The starting design was a 125-residue nanobody (VHH) with no well-defined position on its target, a GNAT-family acetyltransferase from Streptomyces. Nothing was measured at the bench: all structures were predicted, and each effect was judged by the model's score for the interface.

Target sequence: MVTEYGPARCPELGAIGMVLVAERHARRGIGRRLMRHVVTEMGPTPLTLHATPYGLPLYEELGFKVTGRAEMVRGHFTVGGPDPAVSTRPATAEDLTAILRLDEEVFGTDRTHILTRLPAFADQLRVAEENDRIIGYAAAWPNMDNHVVGPLIARDTQTAKALIASLAAHTDRPLRTDIDVRHEELLAWVKERGLKSVAFNAVMTYGISELPGDWTRRYAPLTVAAG

Starting nanobody: EVQLVESGGGLVEAGGSLRLSCVASGLTLIYFDMAWFRQVPGQEREFVSHINWDGSSTYYADSVKGRFTISRDNAKNAMYLQMNELKPDDTAVYYCAAFLGSGPRAANPDDAAFWGQGTQVTVSS

Modelled complex:
Amino acid sequence: MVTEYGPARCPELGAIGMVLVAERHARRGIGRRLMRHVVTEMGPTPLTLHATPYGLPLYEELGFKVTGRAEMVRGHFTVGGPDPAVSTRPATAEDLTAILRLDEEVFGTDRTHILTRLPAFADQLRVAEENDRIIGYAAAWPNMDNHVVGPLIARDTQTAKALIASLAAHTDRPLRTDIDVRHEELLAWVKERGLKSVAFNAVMTYGISELPGDWTRRYAPLTVAAG
Amino acid sequence: EVQLVESGGGLVEAGGSLRLSCVASGLTLIYFDMAWFRQVPGQEREFVSHINWDGSSTYYADSVKGRFTISRDNAKNAMYLQMNELKPDDTAVYYCAAFLGSGPRAANPDDAAFWGQGTQVTVSS
């Protein structure tokens, strides 16, 4: 599955997900053929994917480069310590334009076609505010027995913590999220609150030297399959 | 093709020093935590030292702490191990490894994404 971002006639980025080959049996031949097909079909469009350590050498062989890392964490979140001094609330319909604007600024390409569907499949969509300006947003949506936190876009780590704590307060499901490993403070904090490390994945790109946008405000993807 | 290539090994007398290098090609080291491991034939690989992606955090096995120093130069796509006060017990093949994980998880050899081919260090008494 490839999710395309940017103008419909000239996509700026494609995110590849759901490579459905069992990795523990000599199955790279099927995965290689599928990936060559996707790369050919996408032509000049830059691509991104999340790779397990096992799959990573195949994607490097095909011309993908590692340009980031994500740590998947999962568990029942527990509230502890003082609350951050950041106000959060449920998003309203009036917030959508500001959310889309913030997201494009931080992510570096237009994700409108997928983000406008968040209210339909997310159980929660929350914003962080300061002086009537949206400074962050996050969604939680059901996947298996978890609530996945994604996207998580925040001005700073305290805003990201406030959004996660706010989402956690409104679900009794385990949370799962994939956090850029460079956000060491956020990772330590969620682990202190009961999330545990599950996996590490490479963020890889093809046809572009790095993901667009501002990684310092990008804390978690919508999904590992969508970026 | 991804390669991690170690160099700088050799024969040295006890109390001496060596500097190991690990140079990467096909892979940009700034995106990885890096570690050194060593192995004596017939034994499991032993963790030696770890350095995080930007070099701000280092960790050492107790057996080498104070004697070995890990460093990296991301502009040169390289990692180094300065080994001082070498002992016969330091005799081993030394491997560099690249990790997607960070912190204590990068000390587990099963979590390495890439390995070098190794360089021999022999410390004579």

Residues are numbered sequentially along each chain, not by an antibody scheme. Each mutant was made from, and compared with, the best design so far, called the baseline.

## Mutant 1: positions 33 and 100

Asp33→Lys/Leu100→Ile ranked lower than the starting design. The pair reversed a charge in CDR1 and moved a side-chain branch closer to the backbone in CDR3. Neither design could be placed reliably on the target, so contacts could not explain the result, and both changes were dropped.

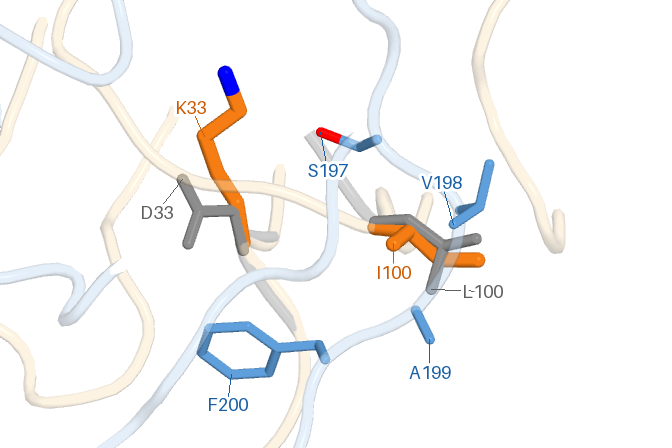
Asp33→Lys/Leu100→Ile, with the old binder laid onto the new pose, old side chains in gray, new ones in orange, and target Ser197, Val198, Ala199 and Phe200 in blue. The close-ups each come from a single predicted structure, whose polar contacts are dashed; the text follows the consensus of the predictions, so the two can differ.

## Mutant 2: position 31

With Tyr31→Arg, predicted binding was weaker. An aromatic ring in CDR1 gave way to a flexible, positively charged side chain, and the nanobody's placement remained too uncertain to suggest a cause. Tyrosine stayed.

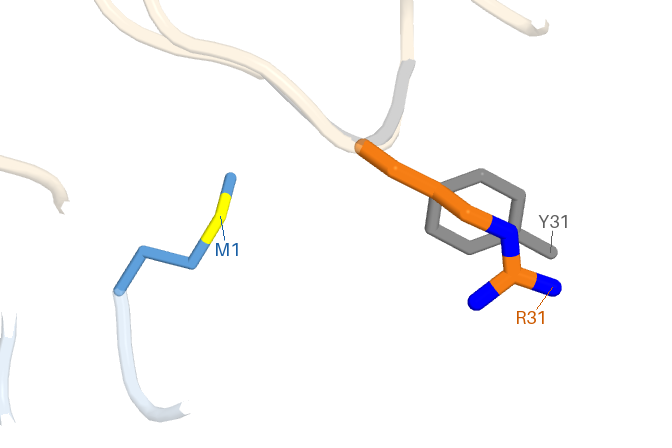
Tyr31→Arg and target Met1, with the old binder superimposed on the new pose.

## Mutant 3: position 101

Gly101→Asn was computed to be unfavorable. Replacing glycine restricts the shapes a backbone can take, which may have mattered in CDR3, but there was again no dependable interface to inspect. The starting design remained the baseline.

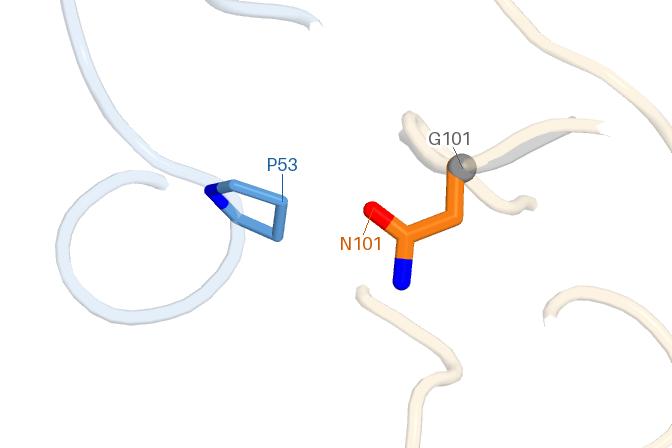
Gly101→Asn and target Pro53, with the old binder superimposed on the new pose.

## Mutant 4: positions 31 and 54

Tyr31→Trp/Asp54→Asn was superior by the score, and the nanobody now took up a definite position. In CDR1, Trp31 lay against the target's strand residues Val66, Thr67, Gly68 and Arg69 and its loop residues Val181 and Arg182, making a backbone hydrogen bond to Arg69. In CDR2, Asn54 hydrogen-bonded to Glu184 on a target helix.

The broad indole plausibly bridged strand and loop better than tyrosine could, while a neutral amide could approach a glutamate that would repel aspartate. This mutant did not separate the two contributions. Both changes were carried forward.

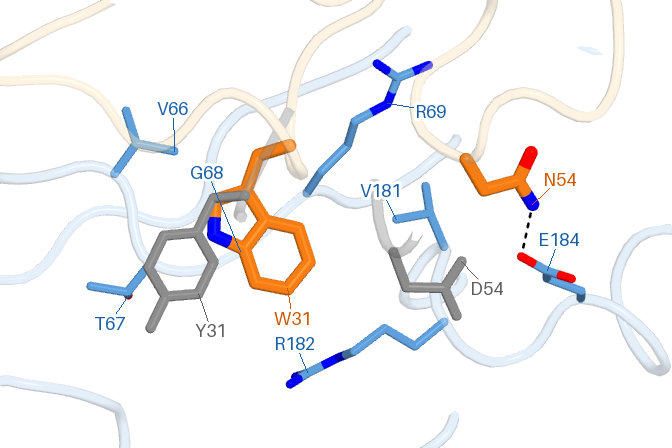
Tyr31→Trp/Asp54→Asn with target Val66 to Arg69, Val181, Arg182 and Glu184.

## Mutant 5: position 103

The modelled interface improved with Gly103→Leu. Neither residue made lasting contact with the target, so the gain had no direct explanation. Leucine may have limited the flexibility of CDR3, and it joined the baseline.

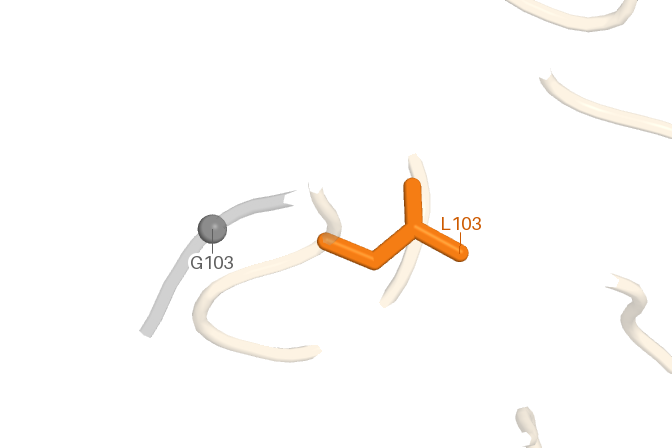
Gly103→Leu, with no target residue near enough to be drawn.

## Mutant 6: positions 31 and 52

Trp31→Phe/Asn52→Thr ranked far lower, and the nanobody lost its defined placement. Binder Trp31 had spanned the target's strand and loop, whereas Asn52 in CDR2 had made no consistent contact. Losing the indole was a natural suspect, but a β-branched threonine could also have disturbed CDR2. Neither change was kept.

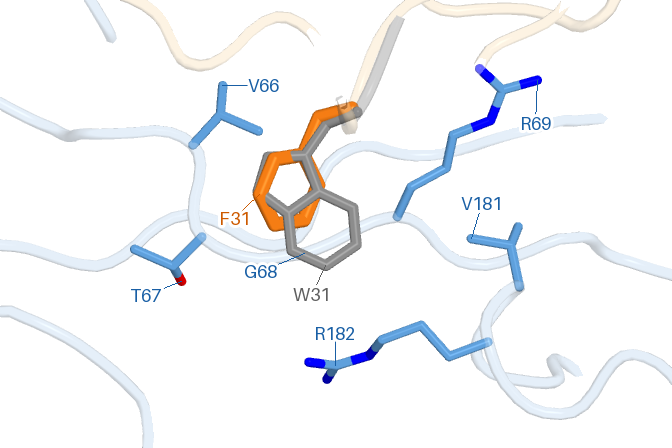
Trp31→Phe, with the mutant laid onto the earlier pose beside target Val66 to Arg69, Val181 and Arg182.

## Mutant 7: positions 53 and 114

Predicted binding was much weaker for Trp53→Asp/Phe114→Met, which could no longer be positioned with confidence. In the baseline, Trp53 of CDR2 had rested on target Val181, Arg182 and Glu184, and Phe114 of CDR3 on target Leu56. The mutant removed both aromatic surfaces and introduced an acid at a position that had adjoined Glu184. Either change could have been responsible, and both were discarded.

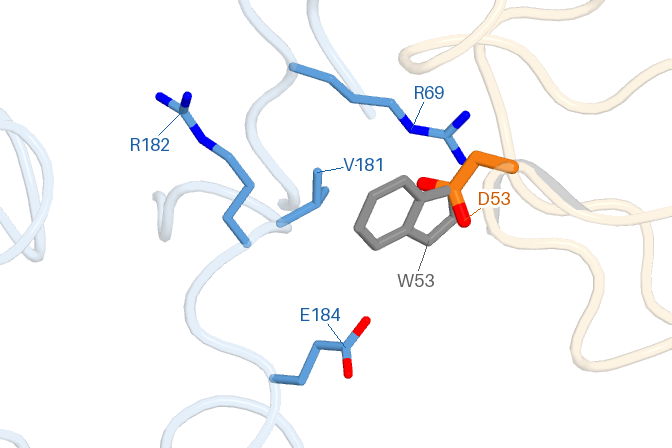
Trp53→Asp, with the mutant laid onto the earlier pose beside target Arg69, Val181, Arg182 and Glu184.

## Mutant 8: position 31

Trp31→Phe on its own was inferior by the score. The nanobody sat differently, with Phe31 against target Ala51, Thr52, Pro53, Leu56, Asn201 and Ala202 instead of the tryptophan's patch. A single ring thus seemed insufficient to hold that patch, consistent with the uncertain placement of the Tyr31 designs. The loss was smaller than in mutant 6, implying that Asn52→Thr had added harm there. Trp31 was retained.

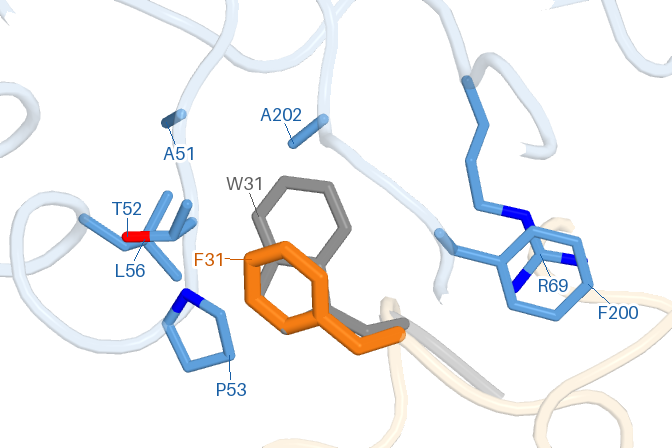
Trp31→Phe with target residues including Ala51, Thr52, Pro53, Leu56 and Ala202, the old binder overlaid on the new pose.

## Mutant 9: positions 54 and 100

The modelled interface deteriorated with Asn54→His/Leu100→Phe. Binder His54 did not keep the hydrogen bond to target Glu184, and neighbouring Trp53 lost its packing against target Arg182 and Glu184. Binder Phe100 retained leucine's contacts with target Pro53, Leu56, Phe200, Asn201 and Ala202, but leaned on Arg69 in place of a backbone hydrogen bond to it. Larger rings may have upset the fit at either site, and the baseline stood.

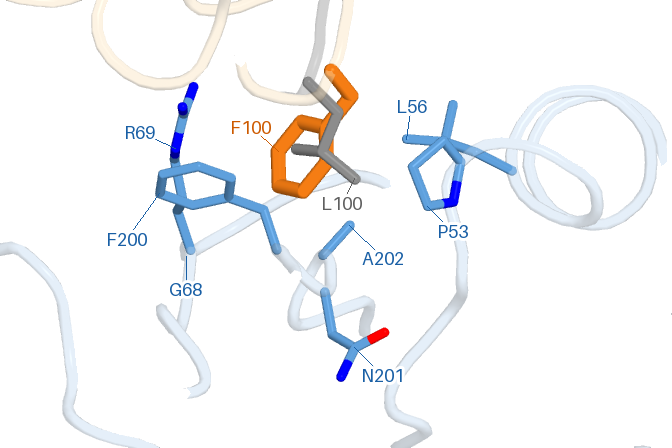
Leu100→Phe among target Pro53, Leu56, Gly68, Arg69 and Phe200 to Ala202.

## Mutant 10: positions 53 and 113

Trp53→Tyr/Ala113→Ile was computed to be favorable. Binder Tyr53 gave up tryptophan's contacts with target Arg182 and Glu184, lay against Arg69 and Val181, and hydrogen-bonded to the Val181 backbone. In CDR3, Ala113 had only grazed target Pro57, whereas Ile113 covered Pro53, Leu56 and Pro57, a nonpolar helical surface suited to a larger aliphatic group.

Together these gains apparently outweighed the losses, which included binder Leu100's backbone hydrogen bond to target Arg69. Both changes entered the baseline, their individual shares unknown.

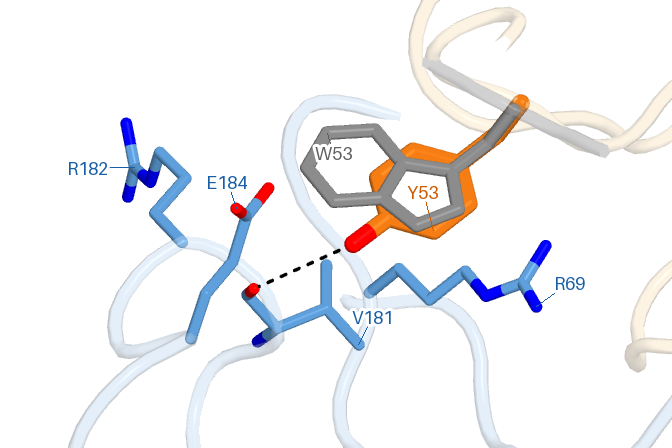
Trp53→Tyr with target Arg69, Val181, Arg182 and Glu184.

## Mutant 11: position 113

Ile113→Tyr was far inferior by the score. Tyrosine still touched target Pro53, Leu56 and Pro57, and even added a hydrogen bond to the Pro53 backbone. However, binder Phe32 came away from target Leu56, and binder Leu100 from target Pro53. The long ring probably crowded these partners off the helix, at a cost that the new bond could not repay. Isoleucine stayed.

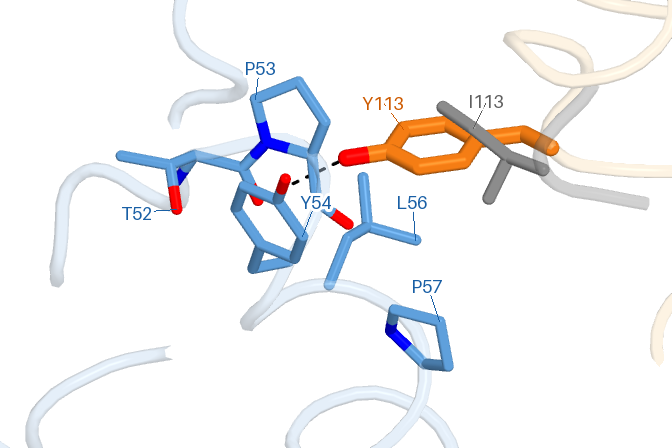
Ile113→Tyr with target Thr52, Pro53, Tyr54, Leu56 and Pro57.

## Mutant 12: position 30

Ile30→Arg gave stronger predicted binding. Isoleucine at this CDR1 position had no regular partner on the target, and arginine only brushed target Arg182. A glancing contact between like charges did not explain the gain, but Arg30 was carried forward.

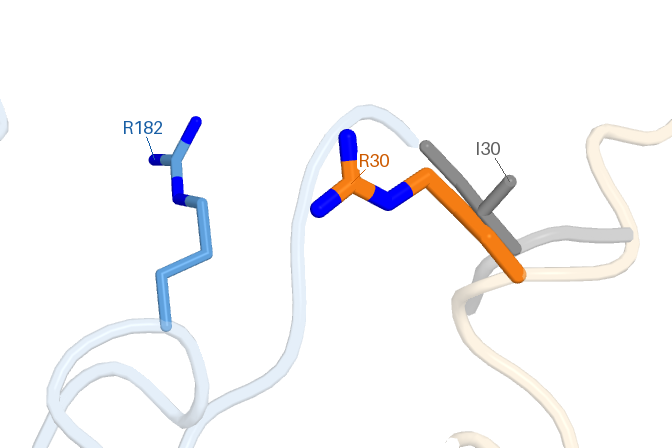
Ile30→Arg with target Arg182.

## Mutant 13: position 105

Arg105→Glu ranked about level with the baseline. Neither side chain engaged the target persistently, which may be why this CDR3 position tolerated a charge reversal. The change was not adopted.

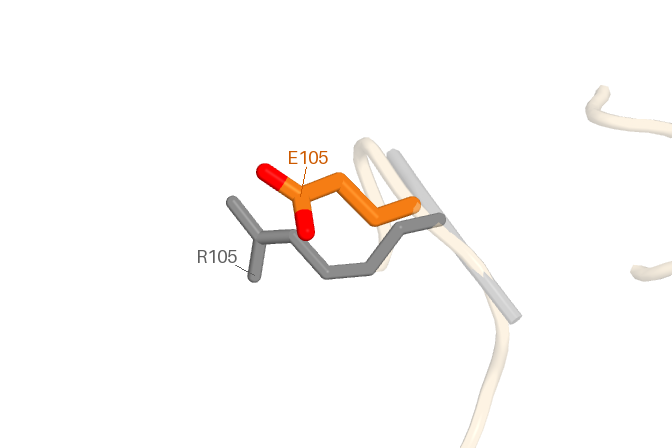
Arg105→Glu, with no target residue close enough to appear.

## Mutant 14: position 27

Leu27→Phe ranked lower. Neither residue at this CDR1 position held a contact with the target, but in the mutant binder Arg30 lay close to the like charge of target Arg182. The bulkier ring may have shifted the loop into a repulsive arrangement. Leucine was kept.

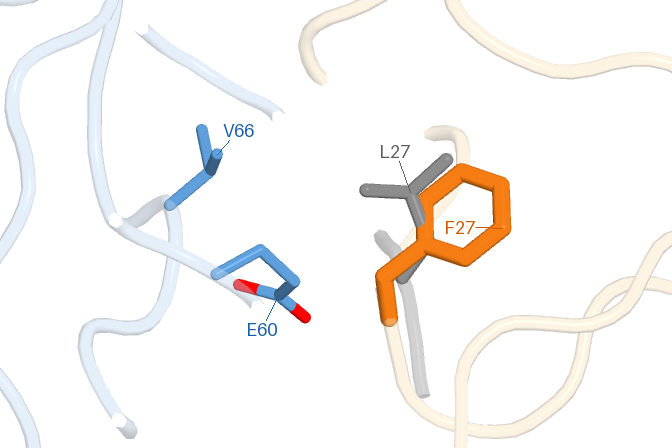
Leu27→Phe with target Glu60 and Val66.

## The resulting design

The best design overall was mutant 12, carrying Ile30→Arg/Tyr31→Trp/Trp53→Tyr/Asp54→Asn/Gly103→Leu/Ala113→Ile. It ranked far higher than the start and had a confidently predicted interface.

Final nanobody: EVQLVESGGGLVEAGGSLRLSCVASGLTLRWFDMAWFRQVPGQEREFVSHINYNGSSTYYADSVKGRFTISRDNAKNAMYLQMNELKPDDTAVYYCAAFLGSLPRAANPDDAIFWGQGTQVTVSS

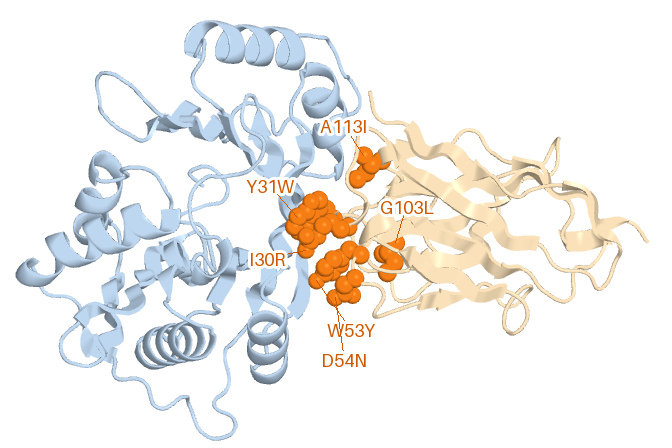
The whole final complex, with the target in pale blue, the binder in pale orange and side chains that differ from the start as orange spheres.

## What the target wants

The predictions favored tryptophan at binder position 31, spanning the target's Val66 to Arg69 strand and the loop at Val181 and Arg182. Nearby, they favored binder Tyr53 against target Arg69 and Val181, and a neutral Asn54 hydrogen-bonding to target Glu184, although neither was tested alone. Binder Asp33 supplied a salt bridge to target Arg69.

On the target's nonpolar surface of Pro53, Leu56 and Pro57, the best model used medium-sized aliphatic side chains at binder positions 100 and 113, with binder Phe32 and Phe114 against Leu56. Binder Leu100 also reached target Arg69 and Phe200 to Ala202, while binder Ser102 and Val2 met target Phe200 and Glu60, respectively. Arg30 and Leu103 in the binder were favored for reasons the contacts did not reveal.

Within the binder, the predictions argued against a smaller ring at 31, tyrosine at 113 and phenylalanine at 27. On the less certain evidence of paired changes, they also disfavored threonine at 52, removing the aromatics at 53 and 114, and introducing rings at 54 and 100. Overall, they favored side chains that filled their own patch while leaving their neighbours' packing intact.